Scientist: This site on a bacterial DUF1499 domain-containing protein mixes greasy side chains with arginines and exposed loop backbone. How does a 70-residue minibinder cover the first while satisfying the polar groups?

The target: MRTRRLPDCPRTPNCVSSQASDPRQHVPPLELTGPTEGAMNRVSKIVLSLPGARLVSATDTYLHARVSTRWLRFVDDLELLLDPEAGLIHVRSASRVGRWDLGANRRRVETLRRKLEV

The starting binder: DEEELEEDIKELREMLTVLMKKQGLEALIEKLTDADVKKFLKEYQAAGGDVAKFEKFMQKFVKDFAKRNQ

In silico complex, binder last:
Amino acid sequence: MRTRRLPDCPRTPNCVSSQASDPRQHVPPLELTGPTEGAMNRVSKIVLSLPGARLVSATDTYLHARVSTRWLRFVDDLELLLDPEAGLIHVRSASRVGRWDLGANRRRVETLRRKLEV
Amino acid sequence: DEEELEEDIKELREMLTVLMKKQGLEALIEKLTDADVKKFLKEYQAAGGDVAKFEKFMQKFVKDFAKRNQ
């Protein structure tokens, strides 16, 4: 279903995407390193290591995780779309409720970028 | 548990930092202790932990903090 596109960001400041046209919502895509074989397994282990992360659904190329903060009560959707031929991972991180995240979703993407570079 | 609390404190400190920079209170960021952040969390939870009201709680907290430290 979502072979080449992640959902668009809504017109709120609590969503970032590597496929967003608005620069204020744009983040660079993540790099997919290593062999294509087993790529989703490796990526999913790293994503699910994030505090509060739970798997929602996954295919060979798509991963949807939900990341929550227990005391702050934020619930964010983190979606990845792997493109092994391009060596890239497209990413979308968005809060489910509220309007402001004060950079939380962008920081999550940067944390994930660092974890994937090793 | 304790690891979840620590992660929420870390995230809240980042959020407060962003807000304080936007309001020209950058010099006060270093005075923000973990006790201050925990006090915010307690007050937020006591009021129901409503994410829709989170921005209002953040703005009030920063205003009060700035008053006490300037």

Colleague: It sets its first, third and fourth helices against the site. Every structure here is modeled, so each effect on binding is a prediction.

Scientist: The first trial is Leu41→Met, in the binder's third helix. The leucine rests on target Leu72.

Colleague: Predicted affinity is much lower, and no reliable placement emerges. Methionine is also hydrophobic, so leucine's branched shape may be what matters.

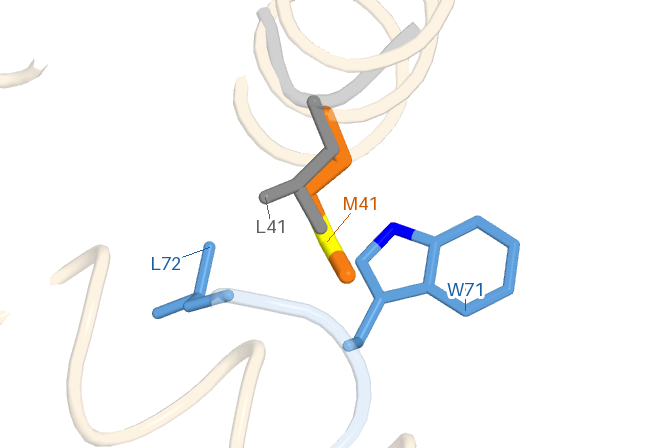
Leu41→Met near target Trp71 and Leu72, with the old side chain gray, the new one orange and target residues blue. These views use one predicted model apiece and draw its polar contacts as dashes; some don't hold up in repeat predictions, and the text doesn't count them.

Scientist: What about Leu5→Tyr + Asp8→Glu + Leu41→Glu + Glu55→Lys? On the target, Leu5 touches Trp71, Leu41 touches Leu72, and Glu55 hydrogen-bonds to Trp100. Asp8 lies against Thr69, Trp71 and Leu72 and hydrogen-bonds to the backbone of Arg70, Trp71 and Leu72.

Colleague: This is expected to be a far weaker binder, with an uncertain interface. A charge at 41 or a longer acid at 8 could be costly, but the effects can't be separated.

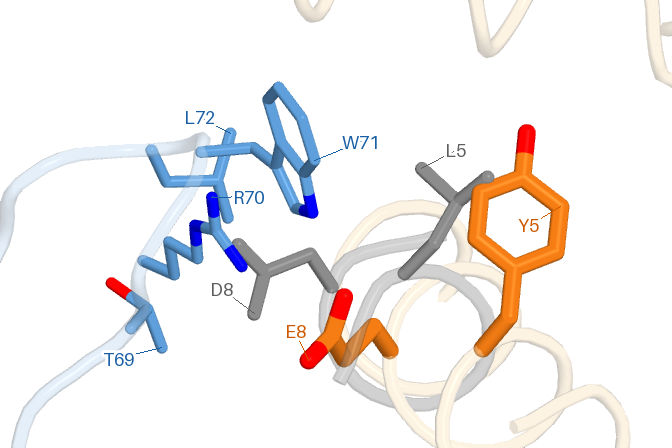
Asp8→Glu and Leu5→Tyr, overlaid on the earlier pose beside target Thr69 through Leu72.

Scientist: And Asp8→Leu alone, at the first-helix residue bonded to that loop backbone?

Colleague: Predicted affinity falls sharply, and the model cannot settle on a pose. Leucine is similar in size but cannot accept hydrogen bonds, which probably leaves the target's backbone amides unsatisfied.

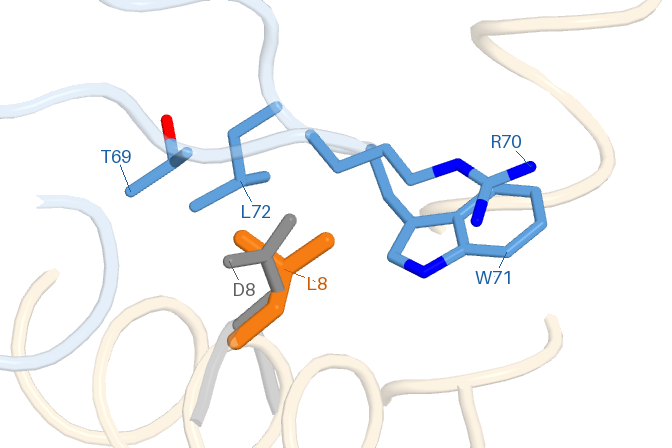
Asp8→Leu, overlaid on the earlier pose beside target Thr69 through Leu72.

Scientist: Lys42→Glu reverses a third-helix charge that has no lasting contact with the target.

Colleague: Predicted affinity is essentially unchanged. Glutamate makes no stable contact either, which likely explains the indifference. The starting design remains the current lead.

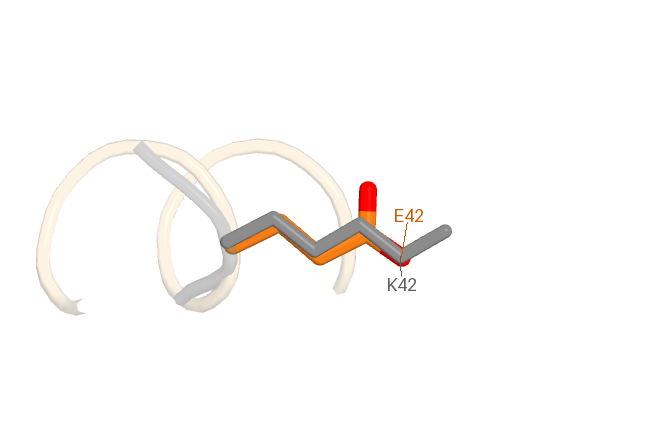
Lys42→Glu, with no target residue near enough to draw.

Scientist: In the first helix, Met15 lies against target Phe74 and Leu102. What does Met15→Ala do?

Colleague: We should expect a much weaker binder, with no dependable pose. A methyl group is presumably too short to fill the space between those hydrophobic residues.

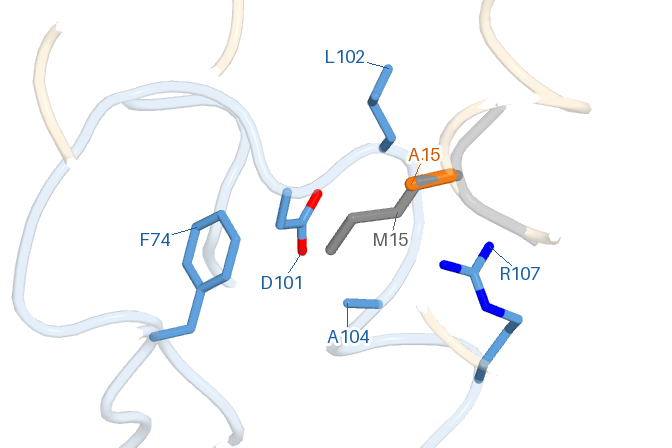
Met15→Ala, overlaid on the earlier pose near target Phe74 and Leu102.

Scientist: Leu12→Phe changes a first-helix residue that touches target Leu72.

Colleague: Predicted affinity is far lower, and the placement is uncertain. The rigid ring may be too bulky for the space around Leu72.

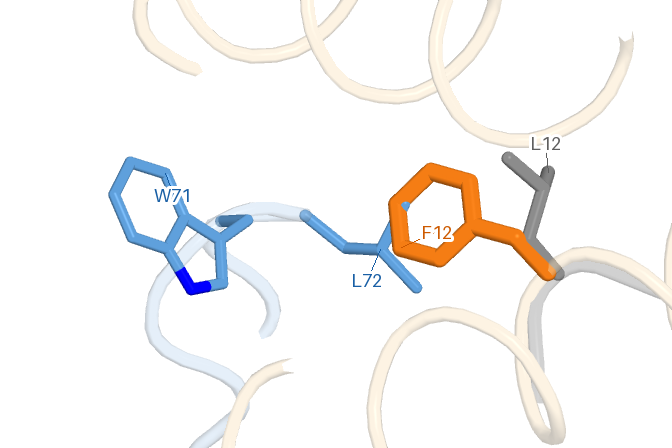
Leu12→Phe, overlaid on the earlier pose near target Trp71 and Leu72.

Scientist: How does Met15→Val fare at the contact with target Phe74 and Leu102?

Colleague: It too is expected to bind much more weakly, without a credible pose. Valine and alanine are both nonpolar and both shorter than methionine, suggesting that this position needs reach.

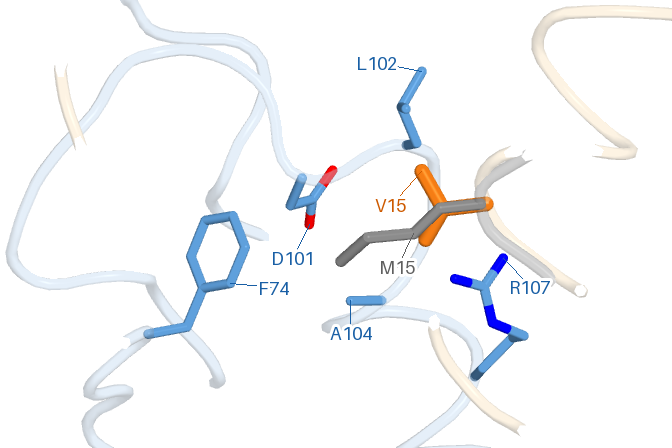
Met15→Val, overlaid on the earlier pose near target Phe74 and Leu102.

Scientist: Next is Tyr44→Ile, in the third helix. The tyrosine touches target Leu72 and hydrogen-bonds to its backbone.

Colleague: Predicted affinity stays about level. Isoleucine meets target Trp71 instead, as does binder Leu12, while binder Glu7 and Asp8 gain salt bridges to target Arg70. Binder Leu5, Glu7 and Asp8 lose their packing on target Trp71, Pro51 and Thr69, respectively. Gains and losses may cancel, and the current lead keeps tyrosine.

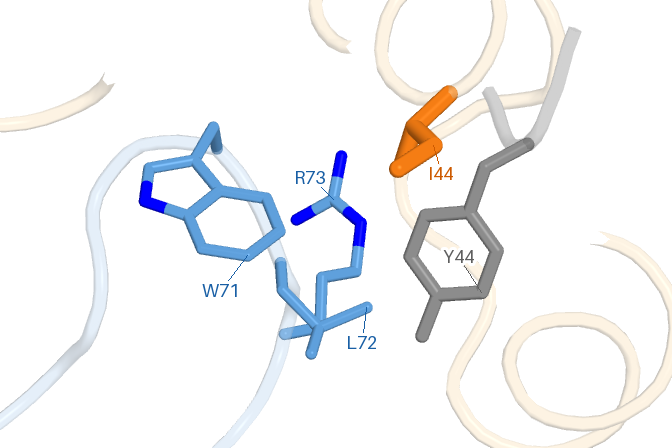
Tyr44→Ile beside target Trp71, Leu72 and Arg73.

Scientist: Leu41→Ser puts a small polar group where leucine meets target Leu72.

Colleague: The expected result is a far weaker binder, with no trustworthy pose. Together with methionine, this suggests that both hydrophobic bulk and shape count, whether for the contact or for the binder's own fold.

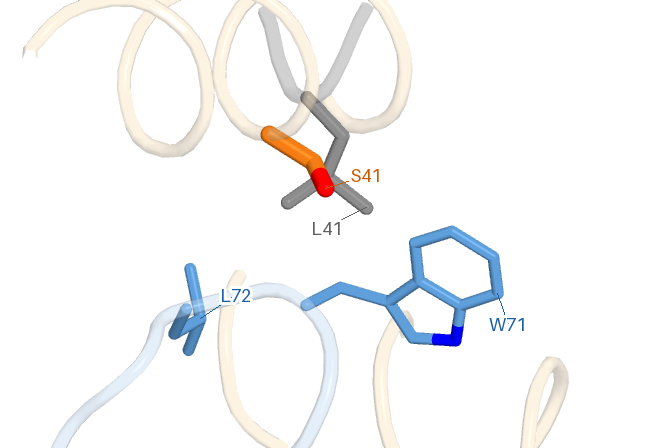
Leu41→Ser, overlaid on the earlier pose near target Trp71 and Leu72.

Scientist: Consider Glu4→Ile + Leu12→Phe + Glu14→Gly + Leu41→Asn. Glu4 forms a salt bridge with target Arg70, Glu14 lies against target Arg107, and both leucines touch target Leu72.

Colleague: Predicted affinity is much lower, and the interface is unresolved. Leu12→Phe is already damaging alone, so this says little about the others, although glycine generally destabilizes helices.

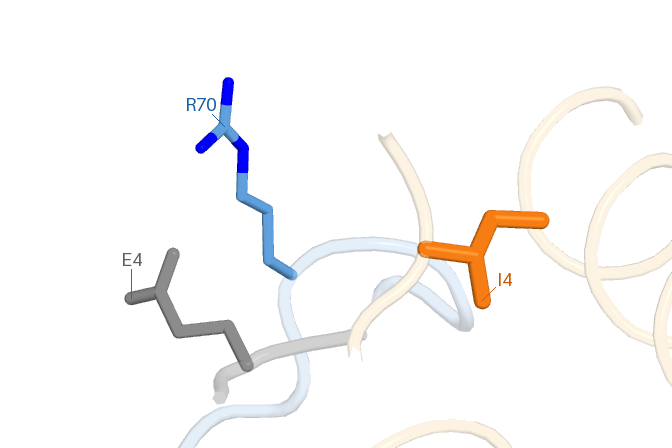
Glu4→Ile, overlaid on the earlier pose beside target Arg70.

Scientist: What happens with Leu5→Asn? That leucine, early in the first helix, sits on target Trp71.

Colleague: Predicted affinity is lower, though the loss is milder than the earlier ones. The pose is uncertain, but a polar amide is plausibly a poorer cover for the indole ring.

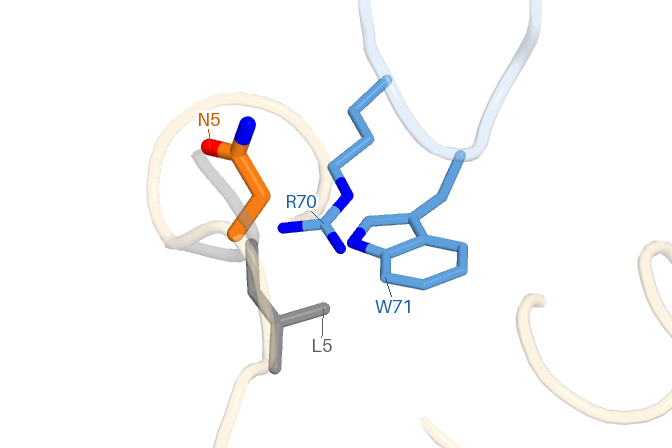
Leu5→Asn near target Arg70 and Trp71.

Scientist: Now take Asp1→Trp + Glu11→Trp + Glu14→Val + Val51→Ile. On the target, Asp1 grazes Trp71, Glu11 touches Leu72 and Ala104 and forms a salt bridge with Arg107, and Glu14 also meets Arg107. Val51, in the fourth helix, rests on target Arg73, Phe74 and Val97.

Colleague: That is expected to be a much weaker binder, and it has no convincing placement. Removing the acids near Arg107 could contribute, as could crowding, but no substitution is isolated.

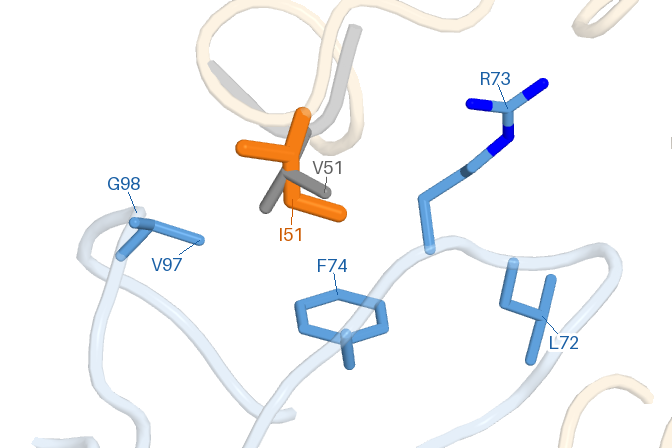
Val51→Ile, overlaid on the earlier pose near target Arg73, Phe74 and Val97.

Scientist: Glu7→Asn alters the first-helix residue lying against the target's Pro51.

Colleague: Predicted affinity is higher, and this becomes the current lead. Asparagine touches the same proline, so the contacts don't explain the gain. A shorter, neutral side chain may suit that uncharged neighbor.

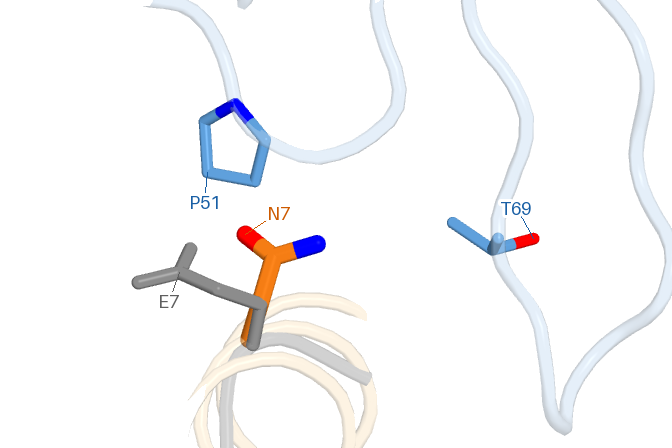
Glu7→Asn beside target Pro51 and Thr69.

Scientist: On that background, what about Asp8→Tyr + Glu11→Val + Glu55→Val + Gln59→Phe? Asp8 holds the target's loop backbone and Glu11 pairs with target Arg107. Glu55 hydrogen-bonds to target Trp100, which Gln59 only brushes.

Colleague: Predicted affinity drops steeply, with no reliable pose. Losing Asp8 might be enough, given the leucine result, so the other substitutions can't be judged here.

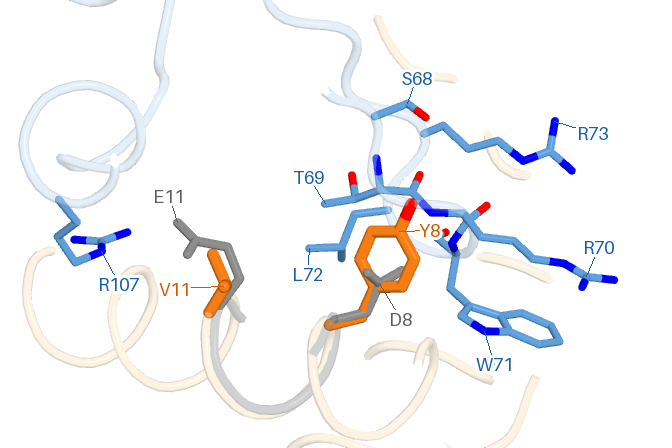
Asp8→Tyr and Glu11→Val, overlaid on the earlier pose near target Ser68 through Arg73 and Arg107.

Scientist: Another trial combines Val18→Thr + Lys22→Phe + Gly49→Ala + Val51→Pro. In the first helix, Val18 touches target Leu102 and Lys22 has no regular partner. Gly49, in a loop, skims target Arg73, and Val51 sits on target Arg73, Phe74 and Val97.

Colleague: This is expected to be a stronger binder, and all four enter the current lead. Thr18 keeps the Leu102 contact and adds hydrogen bonds to its backbone and to target Arg107. Phe22 lies on target Trp100, binder Pro51 keeps valine's partners, and Ala49 lightly touches target Trp71 through Arg73.

Elsewhere, binder Met58 reaches target Leu102, while Gln45 stops packing on target Trp71 and Glu55 loses its hydrogen bond to target Trp100. The new polar and aromatic contacts could explain the gain, but the credit belongs to the set.

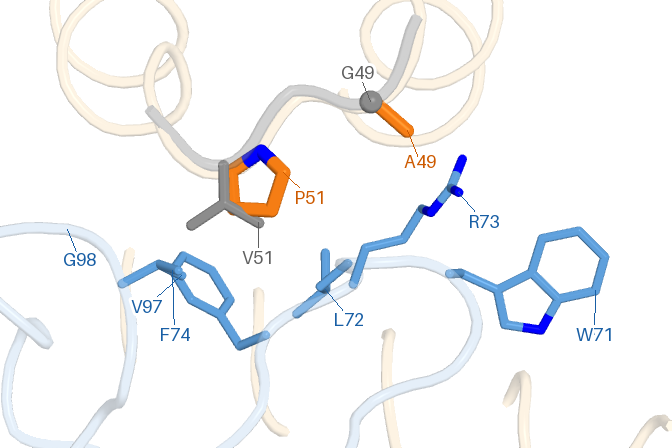
Val51→Pro and Gly49→Ala near target Trp71 through Phe74 and Val97.

Scientist: Ala49→Ser adds a hydroxyl to that loop residue at the fringe of target Trp71, Leu72 and Arg73.

Colleague: Predicted affinity is much lower. Serine settles against Arg73, but binder Thr18 loses its hydrogen bond to target Arg107, and binder Gln45 loses its bond to the Trp71 backbone. The hydroxyl may shift how the whole binder sits.

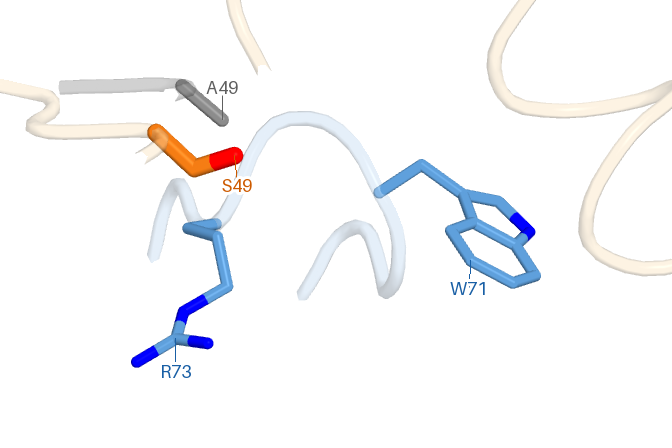
Ala49→Ser beside target Trp71 and Arg73.

Scientist: And Ala27→Ser, in the second helix, where alanine has no consistent target contact?

Colleague: Expected binding is about the same. Serine also stays off the target, probably why it matters little, although binder Gln45 regains its packing on target Trp71. The current lead keeps alanine.

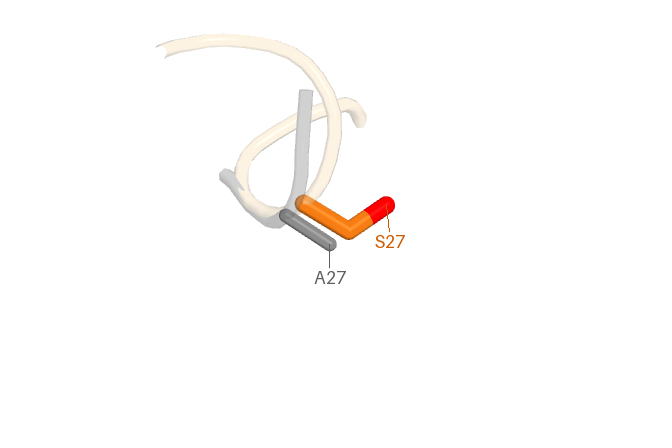
Ala27→Ser, with no target residue within drawing range.

Scientist: What of Leu5→Ile + Leu19→Arg + Tyr44→Phe + Pro51→Val? On the target, Leu5 covers Trp71, Leu19 touches Trp100 and Leu102, and Tyr44 bonds to the Leu72 backbone. Binder Pro51 meets target Arg73, Phe74 and Val97.

Colleague: A far weaker binder is predicted, with its placement in doubt. Arginine brings charge into a hydrophobic contact and phenylalanine lacks the hydroxyl, but neither can be singled out.

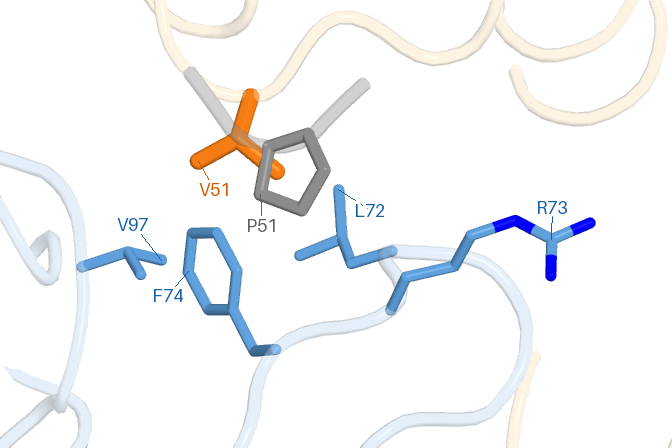
Pro51→Val, overlaid on the earlier pose near target Arg73, Phe74 and Val97.

Scientist: Then Glu55→Val alone, in the fourth helix. In the current lead, that glutamate only grazes target Trp100.

Colleague: Predicted affinity is higher, and the substitution is kept. Valine nestles against target Trp100 and Leu102, and binder Phe54 also reaches Leu102. With the hydrogen bond already gone, a nonpolar group probably suits this patch better. Its earlier appearance alongside Asp8→Tyr shows how a combination can hide a useful change.

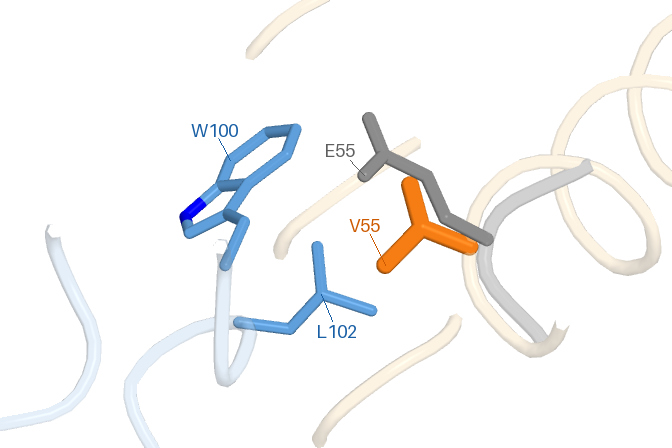
Glu55→Val beside target Trp100 and Leu102.

Scientist: Which design comes out best overall?

Colleague: That one, carrying Glu7→Asn + Val18→Thr + Lys22→Phe + Gly49→Ala + Val51→Pro + Glu55→Val. It is expected to be a much stronger binder than the start, and its interface is modeled with confidence.

The final sequence: DEEELENDIKELREMLTTLMKFQGLEALIEKLTDADVKKFLKEYQAAGADPAKFVKFMQKFVKDFAKRNQ

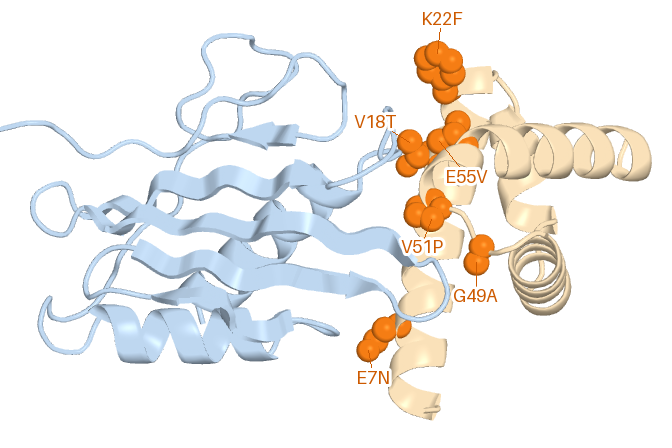
The final complex, with the target pale blue, the binder pale orange and side chains that differ from the start as orange spheres.

Scientist: So what does this target want from a binder?

Colleague: Around the target's Arg70–Leu72 loop, the predictions favor Asp8 for backbone hydrogen bonds and leucines at binder positions 5, 12 and 41 for packing on Trp71 and Leu72. Target Phe74, Trp100 and Leu102 suit nonpolar cover from the long Met15 and from Val55, supported by Leu19, Phe22, Pro51, Phe54 and Met58. Binder Glu4 and Glu11 pair with target Arg70 and Arg107, and Thr18 adds hydrogen bonds, though none is tested alone. Asparagine is preferred to glutamate at 7.

The predictions argue against a hydrophobic residue at 8, a shorter one at 15, phenylalanine at 12, methionine or serine at 41, asparagine at 5 and serine at 49.